# Redesigning a nanobody against a DUF4143 domain-containing protein

The target is a DUF4143 domain-containing protein from the PVC group of bacteria; the stretch used here may be only one domain of it.

Target sequence: MHYLHTKERKEVDFALTRDHKVEKIIEVKHANHIISPSLIYFHEKYNLPAVQVVKELKREYHAGSIEVVKGENFLKHLDL

Starting nanobody: QVQLVESGGGLVQAGASLRLSCAASGSTPGISVLVVGWYRQAPGKQRELVAAIIEELGTTNYADSVKGRFTISRDRAKNMVYLQMNSLKPEDTAVYYCNFALSRRLLVSDSWGQGTQVTVSS

The predicted pose of the binder on its target:
């Protein structure tokens, strides 16, 4: 049992799968630069690659191996 | 599993406009799709991505060949994605498909619809 003073919990928005295996987890935000606690939880517990995609983000950054990226830059890599 | 069905193609003259529609079915609203892409394939060519949108954010990106002429948009209430194609050229002649465009490794799904034919005559 955990006593947590937490904001409303969020599930991970997307899990990309390949051959029945989760390859990447993705959270999508309009402007929240703070990495979702759910994304951190699943990344750390399952050792899954993780990205937070943010529409209104001034500066991209990494928190460990979790990437926080602009939506427009995320889309630019789809055309490879 | 989400199914995407294309419509709105036709035969038009160069300079004309068309609006393509992509209907999503078999899913809960706005949940299962991260990115929707419009692709096209001309005879003898590889299928290429021409426009993409992050469904929840409305953020878009376009291939250079269609920038300024094509606009992708999303109606989340109707679970629809559109491609407005203006100033059409004969080079735009192709079968147009919508599909998932998630990452470079997963950009092309094996699950394609029949597509919608766009033919632009000079």
């Amino acid at each position: 049992m955990h006593y947590l003073h937490t904001k409303e919990r969020k599930e991970v928005d997307f899990a990309l799968t390949r051959d029945h295996k989760v390859e990447k987890i993705i959270e999508v935000k309009h402007a929240n630069h703070i990495i979702s606690p759910s994304l951190i939880y699943f990344h750390e517990k399952y050792n899954l690659p993780a990205v937070q995609v943010v529409k209104e983000l001034k500066r991209e950054y990494h928190a460990g191996s979790i990437e926080v990226v602009k939506g427009e830059n995320f889309l630019k890599h789809l055309d490879l | 599993q989400v199914q995407l069905v294309e419509s709105g193609g036709g035969l038009v003259q160069a300079g004309a406009s068309l609006r393509l529609s992509c209907a999503a079915s078999g899913s809960t609203p706005g949940i299962s799709v991260l990115v929707v892409g419009w692709y096209r394939q001309a005879p003898g060519k590889q299928r290429e991505l021409v426009a993409a949108i992050i469904e929840e954010l409305g953020t878009t990106n376009y291939a250079d060949s269609v920038k300024g002429r094509f606009t992708i948009s999303r109606d989340r209430a109707k679970n629809m994605v559109y491609l407005q194609m203006n100033s059409l050229k004969p080079e735009d002649t192709a079968v147009y498909y919508c599909n998932f465009a998630l990452s470079r490794r997963l950009l092309v799904s094996d699950s394609w619809g029949q597509g919608t034919q766009v033919t632009v005559s000079s």

All structures and outcomes below are computed, not measured, so real binding could differ from what the models predict. Residue numbers simply count along each chain, rather than following an antibody numbering scheme.

## Step 1: E56H/A101M

Changing E56 to histidine in CDR2 and A101 to methionine in CDR3 was predicted to weaken binding. Before the changes, the binder's E56 lay against the target's V28, while A101 only grazed L78. Afterwards H56 sat against F14, its backbone hydrogen-bonded to H30, and M101 reached both L78 and L80. The binder also shifted on the target. On paper these are gains, so the contacts do not explain the poorer result, and the two changes cannot be told apart. The starting design remained the running best.

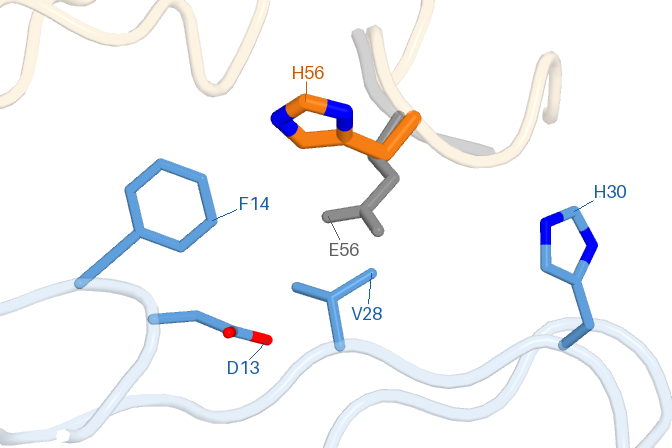
E56H, with the old side chain in gray, the new one in orange and target residues D13, F14, V28 and H30 in blue. Throughout, dashed lines are the polar contacts of just the one model drawn; a bond that most other predictions lack is treated as absent in the text.

## Step 2: L102Y

This single CDR3 change, leucine to tyrosine, was computed to be favorable. L102 had made only faint contact with the target's L16 and L78, and Y102 made no lasting contact at all. The differences lay elsewhere: the binder shifted, I54 now met F74, the backbone of E56 hydrogen-bonded to H30, and A101 reached L80. The benefit may therefore be indirect, coming from the new placement rather than from the tyrosine's own contacts. L102Y was carried forward.

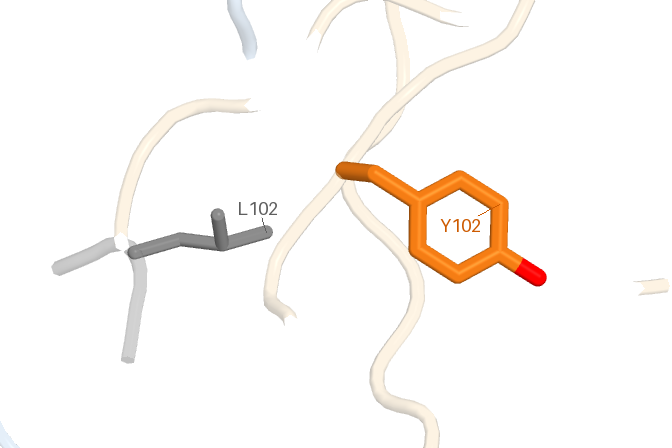
L102Y, with the old binder laid onto the new pose; no target residue is close enough to be drawn.

## Step 3: L34E/T59I

Together, L34E in CDR1 and T59I in CDR2 were predicted to weaken binding greatly. In the running best, L34 nestled against two target aromatics, F14 and F74, and T59 lay over G71 and E72. With both changes the model found no dependable placement for the binder, so no new contacts can be read. A charged glutamate facing two aromatic rings is a plausible contributor, but the pair does not show which change did the harm. The running best stayed as it was.

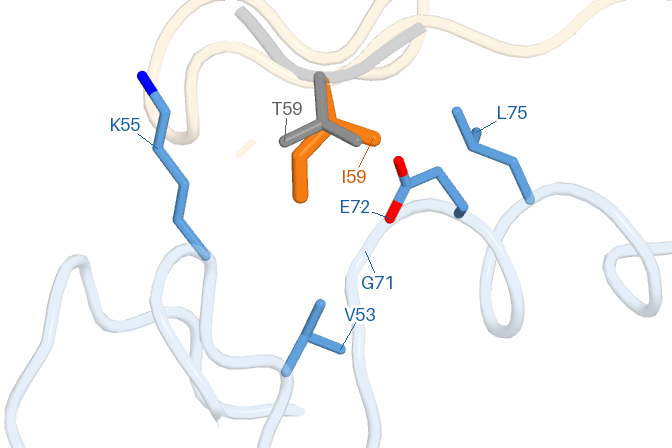
T59I, with the variant laid onto the earlier design's pose, near target residues V53, K55, G71, E72 and L75.

## Step 4: I54A/T59I

This pair, both in CDR2, also ranked far lower than the running best. I54 had been in contact with the target's G71, F74 and L75, and T59 with G71 and E72. Again the modelled complex did not settle into a trustworthy arrangement. Alanine is much smaller than isoleucine and probably leaves F74 and L75 poorly covered. T59I was present here as well as in the previous step, though never alone, so its own effect stays open. Neither change was kept.

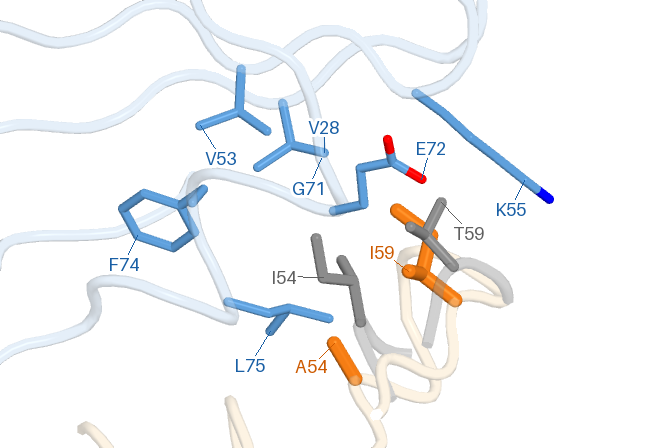
T59I and I54A, near target residues V28, V53, K55, G71, E72, F74 and L75.

## Step 5: V33T/L57I

With V33T in CDR1 and L57I in CDR2, the design was predicted to bind more weakly. Yet little changed at the two positions. Residue 33 still only brushed F14, and I57 kept everything L57 had: V28, H30 and K55 beside its side chain, and a backbone hydrogen bond to K55. Other binder residues rearranged. L34 gained I26, Y39 gained L80 and Y102 gained L16, while S32 lost F14, A52 lost L75 and I54 lost F74. Those losses may matter, but the contacts give no clear cause. The running best was unchanged.

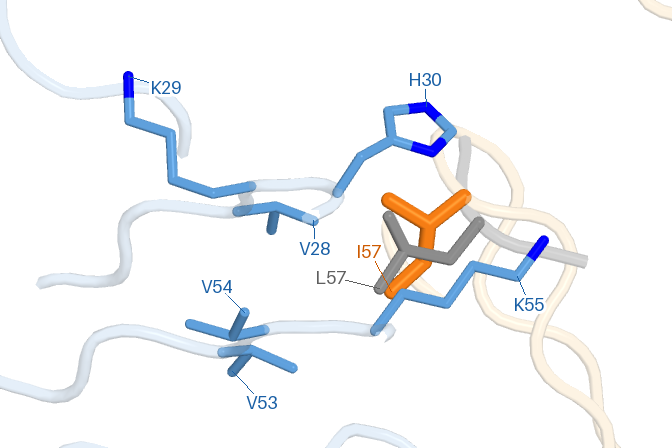
L57I, near target residues V28, K29, H30, V53, V54 and K55.

## Step 6: L107G

Replacing L107 in CDR3 with glycine was computed to be strongly unfavorable. L107 had rested on the target's T17; G107 only skimmed A15 and T17. The effects spread, as I54 lost F74, E56 lost V28 and L106 lost V12. Because this change was made alone, the drop can be assigned to it. The likely reason is the loss of a sizeable greasy side chain. L107 was retained.

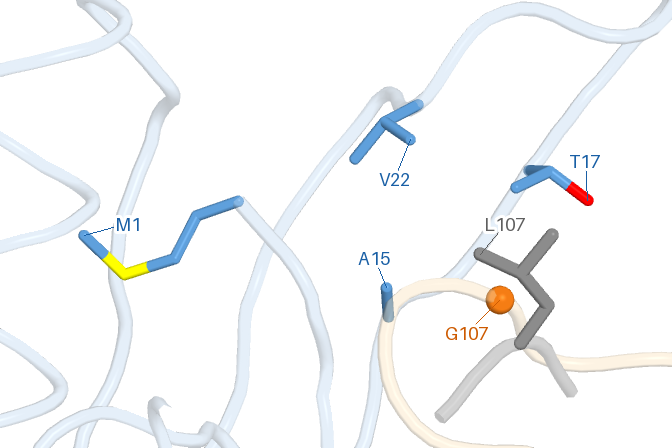
L107G, near target residues M1, A15, T17 and V22.

## Step 7: I53L/S103D

I53L in CDR2 with S103D in CDR3 was predicted to weaken binding by a large margin. Residue 53 touched L75 only lightly both before and after. S103 had sat against F14, whereas D103 gave that up for a slight brush with M1. The binder shifted, and although Y39 gained L80, I54 lost F74, A101 lost L80 and L106 lost V12. A negative charge is a poor match for F14, which makes S103D the more suspect change, though the pair cannot prove it. The running best held its place.

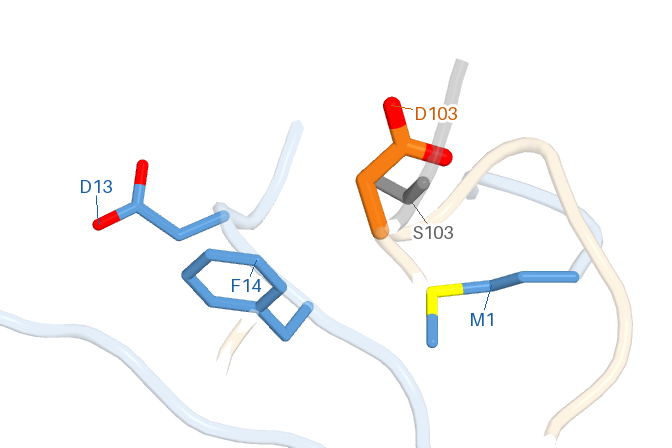
S103D, near target residues M1, D13 and F14.

## Step 8: S32R/N61R

Two arginines, S32R in CDR1 and N61R in CDR2, were together predicted to strengthen binding greatly. S32 had touched F14; R32 kept that contact and added a salt bridge to the target's D13. N61 had met only L75, while R61 spread over E72, L75 and K76, despite sitting near the like charge of K76. E56 gave up its contact with V28, but also its unfavorable closeness to D13. Positive side chains beside the acidic D13 and E72 probably help, though the share owed to each arginine is unknown. Both changes were carried forward.

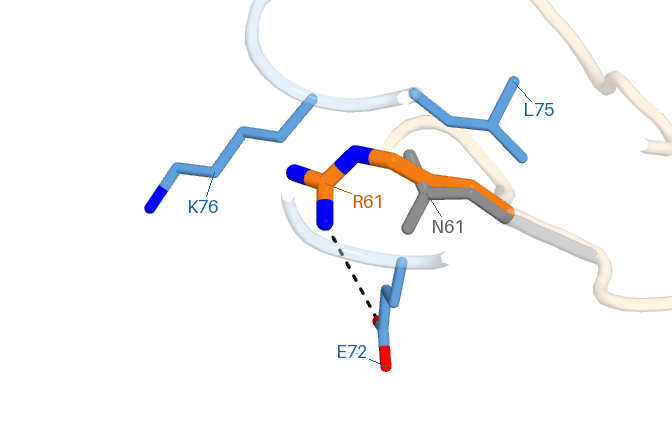
N61R, near target residues E72, L75 and K76.

## Step 9: L57Y

Tyrosine in place of L57 in CDR2 ranked far lower. In the running best, L57 lay among the target's V28, H30 and K55 and made a backbone hydrogen bond to K55. With Y57 the model lost confidence in how the two proteins fit together. Tyrosine is bulkier than leucine, and the site may not have room for it. This was a lone change, so the result belongs to it. L57 stayed.

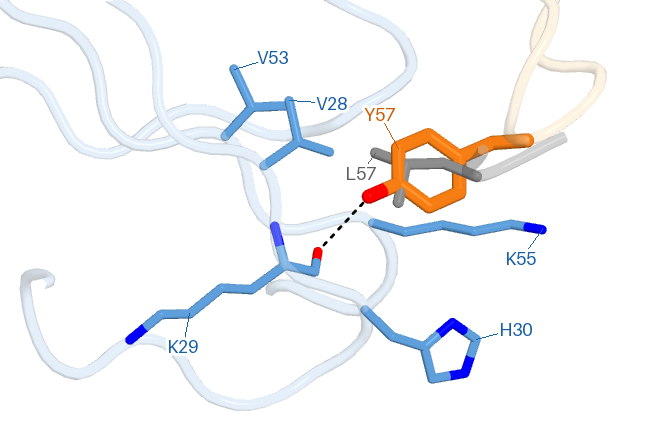
L57Y, near target residues V28, K29, H30, V53 and K55.

## Step 10: L57G/N99D

L57G, paired with N99D in CDR3, was predicted to bind much more weakly. L57 held the same contacts as before, and N99 only grazed L80. Once more, no reliable arrangement emerged. Glycine has no side chain to cover V28, which could account for much of the loss, although N99D may have added to it. The running best was not replaced.

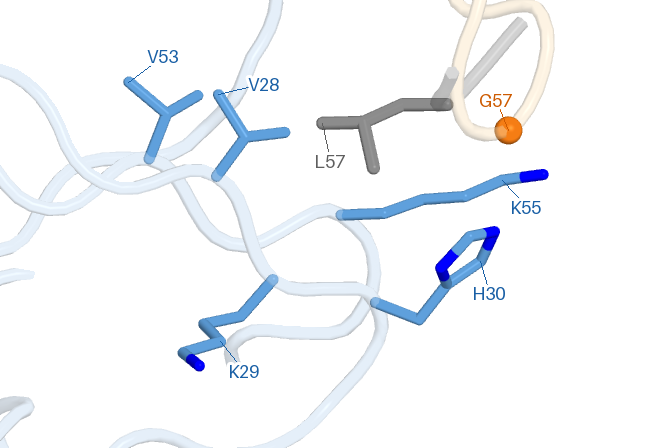
L57G, with the variant laid onto the earlier design's pose, near target residues V28, K29, H30, V53 and K55.

## Step 11: L106F/D110N

This CDR3 pair was computed to be favorable. L106 had contacted the target's V12, F14 and A15, with backbone hydrogen bonding to A15. F106 preserved all of that and added E11. D110 had only skimmed L80, while N110 settled against it. The larger phenylalanine probably covers more of this surface, but the benefit cannot be divided between the two changes. Both joined the running best.

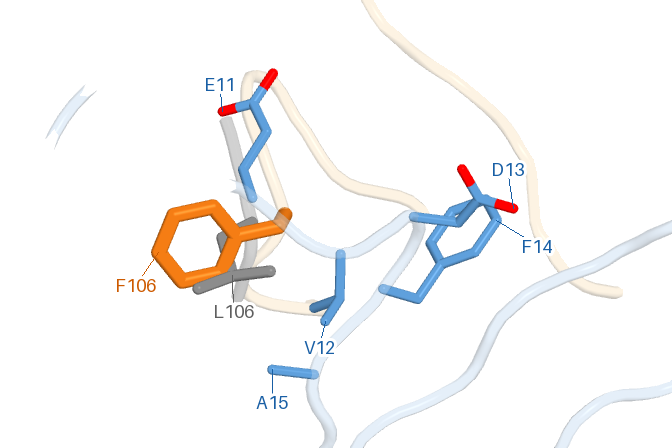
L106F, near target residues E11, V12, D13, F14 and A15.

## Step 12: R105S

Swapping R105 in CDR3 for serine left predicted binding about the same. R105 had formed a salt bridge with the target's E11; S105 merely came near D13, and F106 lost its contact with V12. The salt bridge therefore seems to add little in the model, perhaps because it is offset by other costs. With no gain to justify a swap, R105 was kept.

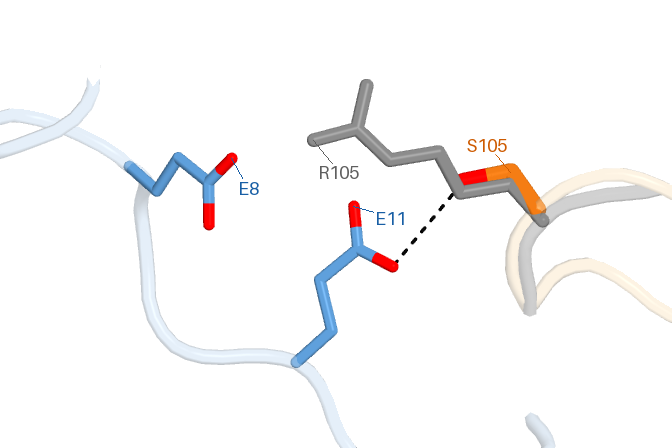
R105S, near target residues E8 and E11.

## Step 13: L34E/A101I

L34E, this time alongside A101I in CDR3, was predicted to weaken binding greatly. L34 had again been seated against F14 and F74, and A101 against L80. The variant gave no dependable complex from which to read contacts. A charge at position 34 is again a reasonable suspect, but A101I could share the blame. The running best stood.

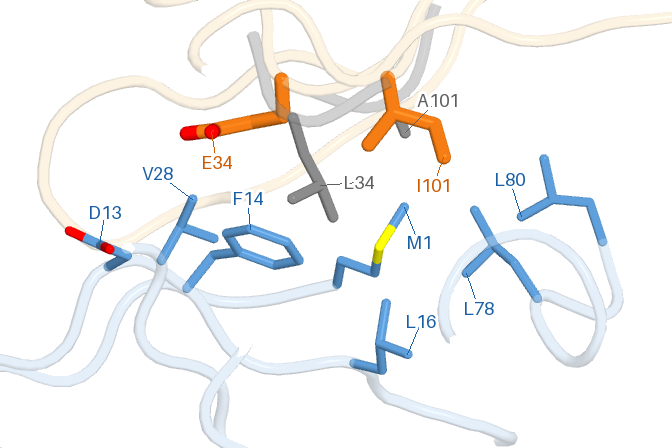
L34E and A101I, near target residues M1, D13, F14, L16, V28, L78 and L80.

## Step 14: L57D

Aspartate at position 57, tested alone, was computed to be strongly unfavorable. L57's contacts with V28, H30 and K55 gave way to a complex the model could not place with confidence. K55 might seem to invite a negative charge, but any such attraction evidently did not make up for losing leucine's greasy side chain. L57 remained.

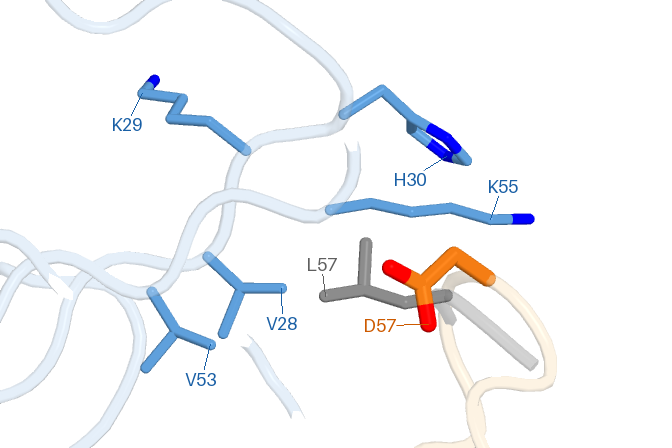
L57D, with the variant laid onto the earlier design's pose, near target residues V28, K29, H30, V53 and K55.

## Step 15: R32Y/R105N

R32Y in CDR1 and R105N in CDR3 together ranked lower than the running best. Y32 still met F14 but lost R32's salt bridge to D13, and N105 lost R105's link to E11 without finding a lasting contact. E56 regained V28, yet also came back near the like-charged D13, and F106 lost V12. Losing two positive charges beside acidic target residues likely hurt. As R105S had made little difference, R32Y is the likelier culprit, though this is not proven. Both arginines were kept.

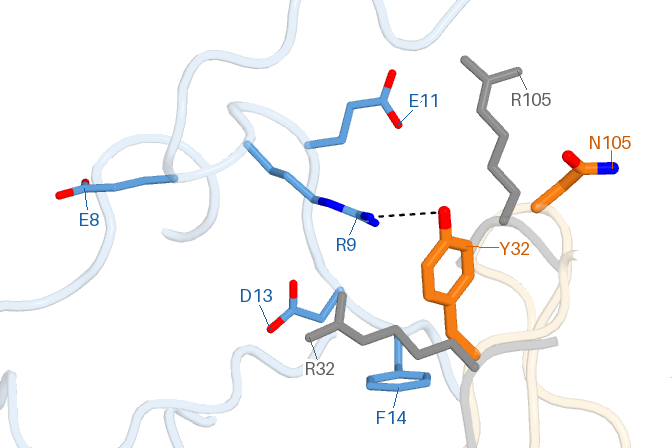
R32Y and R105N, near target residues E8, R9, E11, D13 and F14.

## Step 16: A52Y

Tyrosine at position 52 in CDR2 was predicted to weaken binding greatly. The small A52 had sat directly against the target's L75. With Y52 in its place, the modelled interface no longer held together convincingly. The added bulk is the probable reason, and no second change confuses the reading. A52 was left alone.

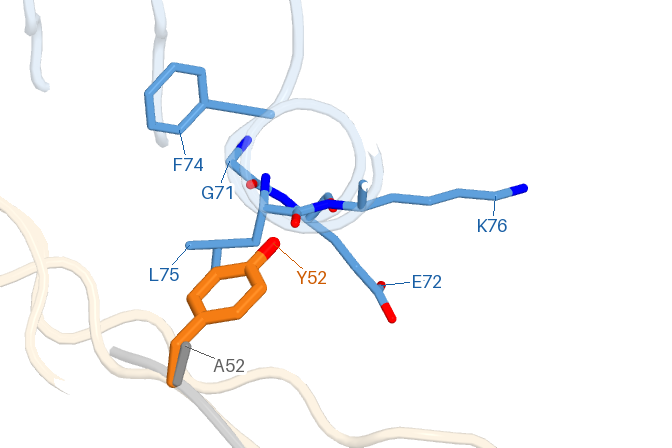
A52Y, with the variant laid onto the earlier design's pose, near target residues G71, E72, F74, L75 and K76.

## Step 17: L34E/R61G

L34E with R61G in CDR2 was predicted to bind more weakly. E34 stayed against F14 but lost F74. R61 had contacted E72, L75 and K76, with a salt bridge to E72; G61 only brushed E72 and L75. R32 also lost D13 and F14. In return, Y39 gained L80, L49 gained K76, and D64 formed a salt bridge with K76. Losing the arginine pairings with E72 and D13 probably outweighed those gains, but the two changes cannot be separated. The running best was again unchanged.

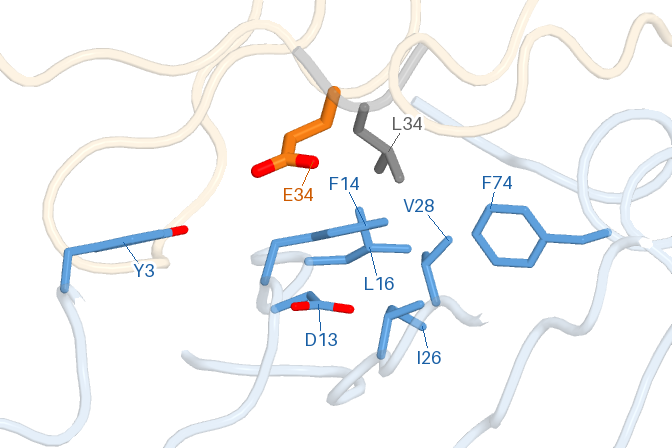
L34E, near target residues Y3, D13, F14, L16, I26, V28 and F74.

## The final design

The overall best is the design reached with L106F/D110N. It carries S32R, N61R, L102Y, L106F and D110N, and is predicted to bind far more tightly than the starting nanobody, with a confidently modelled interface.

Final nanobody: QVQLVESGGGLVQAGASLRLSCAASGSTPGIRVLVVGWYRQAPGKQRELVAAIIEELGTTRYADSVKGRFTISRDRAKNMVYLQMNSLKPEDTAVYYCNFAYSRRFLVSNSWGQGTQVTVSS

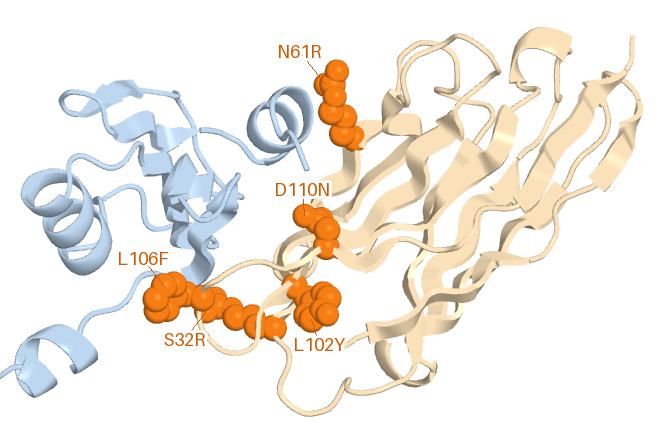
The whole final complex, with the target in pale blue, the binder in pale orange and the side chains that differ from the start as orange spheres.

## What this target wants from a binder

The predictions favor a greasy core with positive charges around it. The target offers F14, V28, F74, L75, L78 and L80 as greasy surface, with the acidic E11, D13 and E72 nearby.

Position 57 gives the clearest lesson: keep leucine. Tyrosine and aspartate each failed badly alone, as did glycine with a partner; isoleucine, also paired, was less harmful. L107 likewise needs its bulk, while position 52 should stay small. Position 34 favors leucine, since glutamate lost in all three pairings, and I54 looks valuable, though it was tested only alongside T59I.

Around this core, arginine is favored at 32 and 61, facing D13 and E72. At 105 the charge seems optional, because serine did about as well. Phenylalanine at 106 and asparagine at 110 are favored as a pair, and tyrosine at 102 helps without touching the target directly.

What to avoid is an acidic side chain facing the greasy patch, large side chains where the fit is close, and glycine where a greasy side chain provides cover. The cases against T59I, S103D and larger residues at 101 are weaker, as each was tried only in company.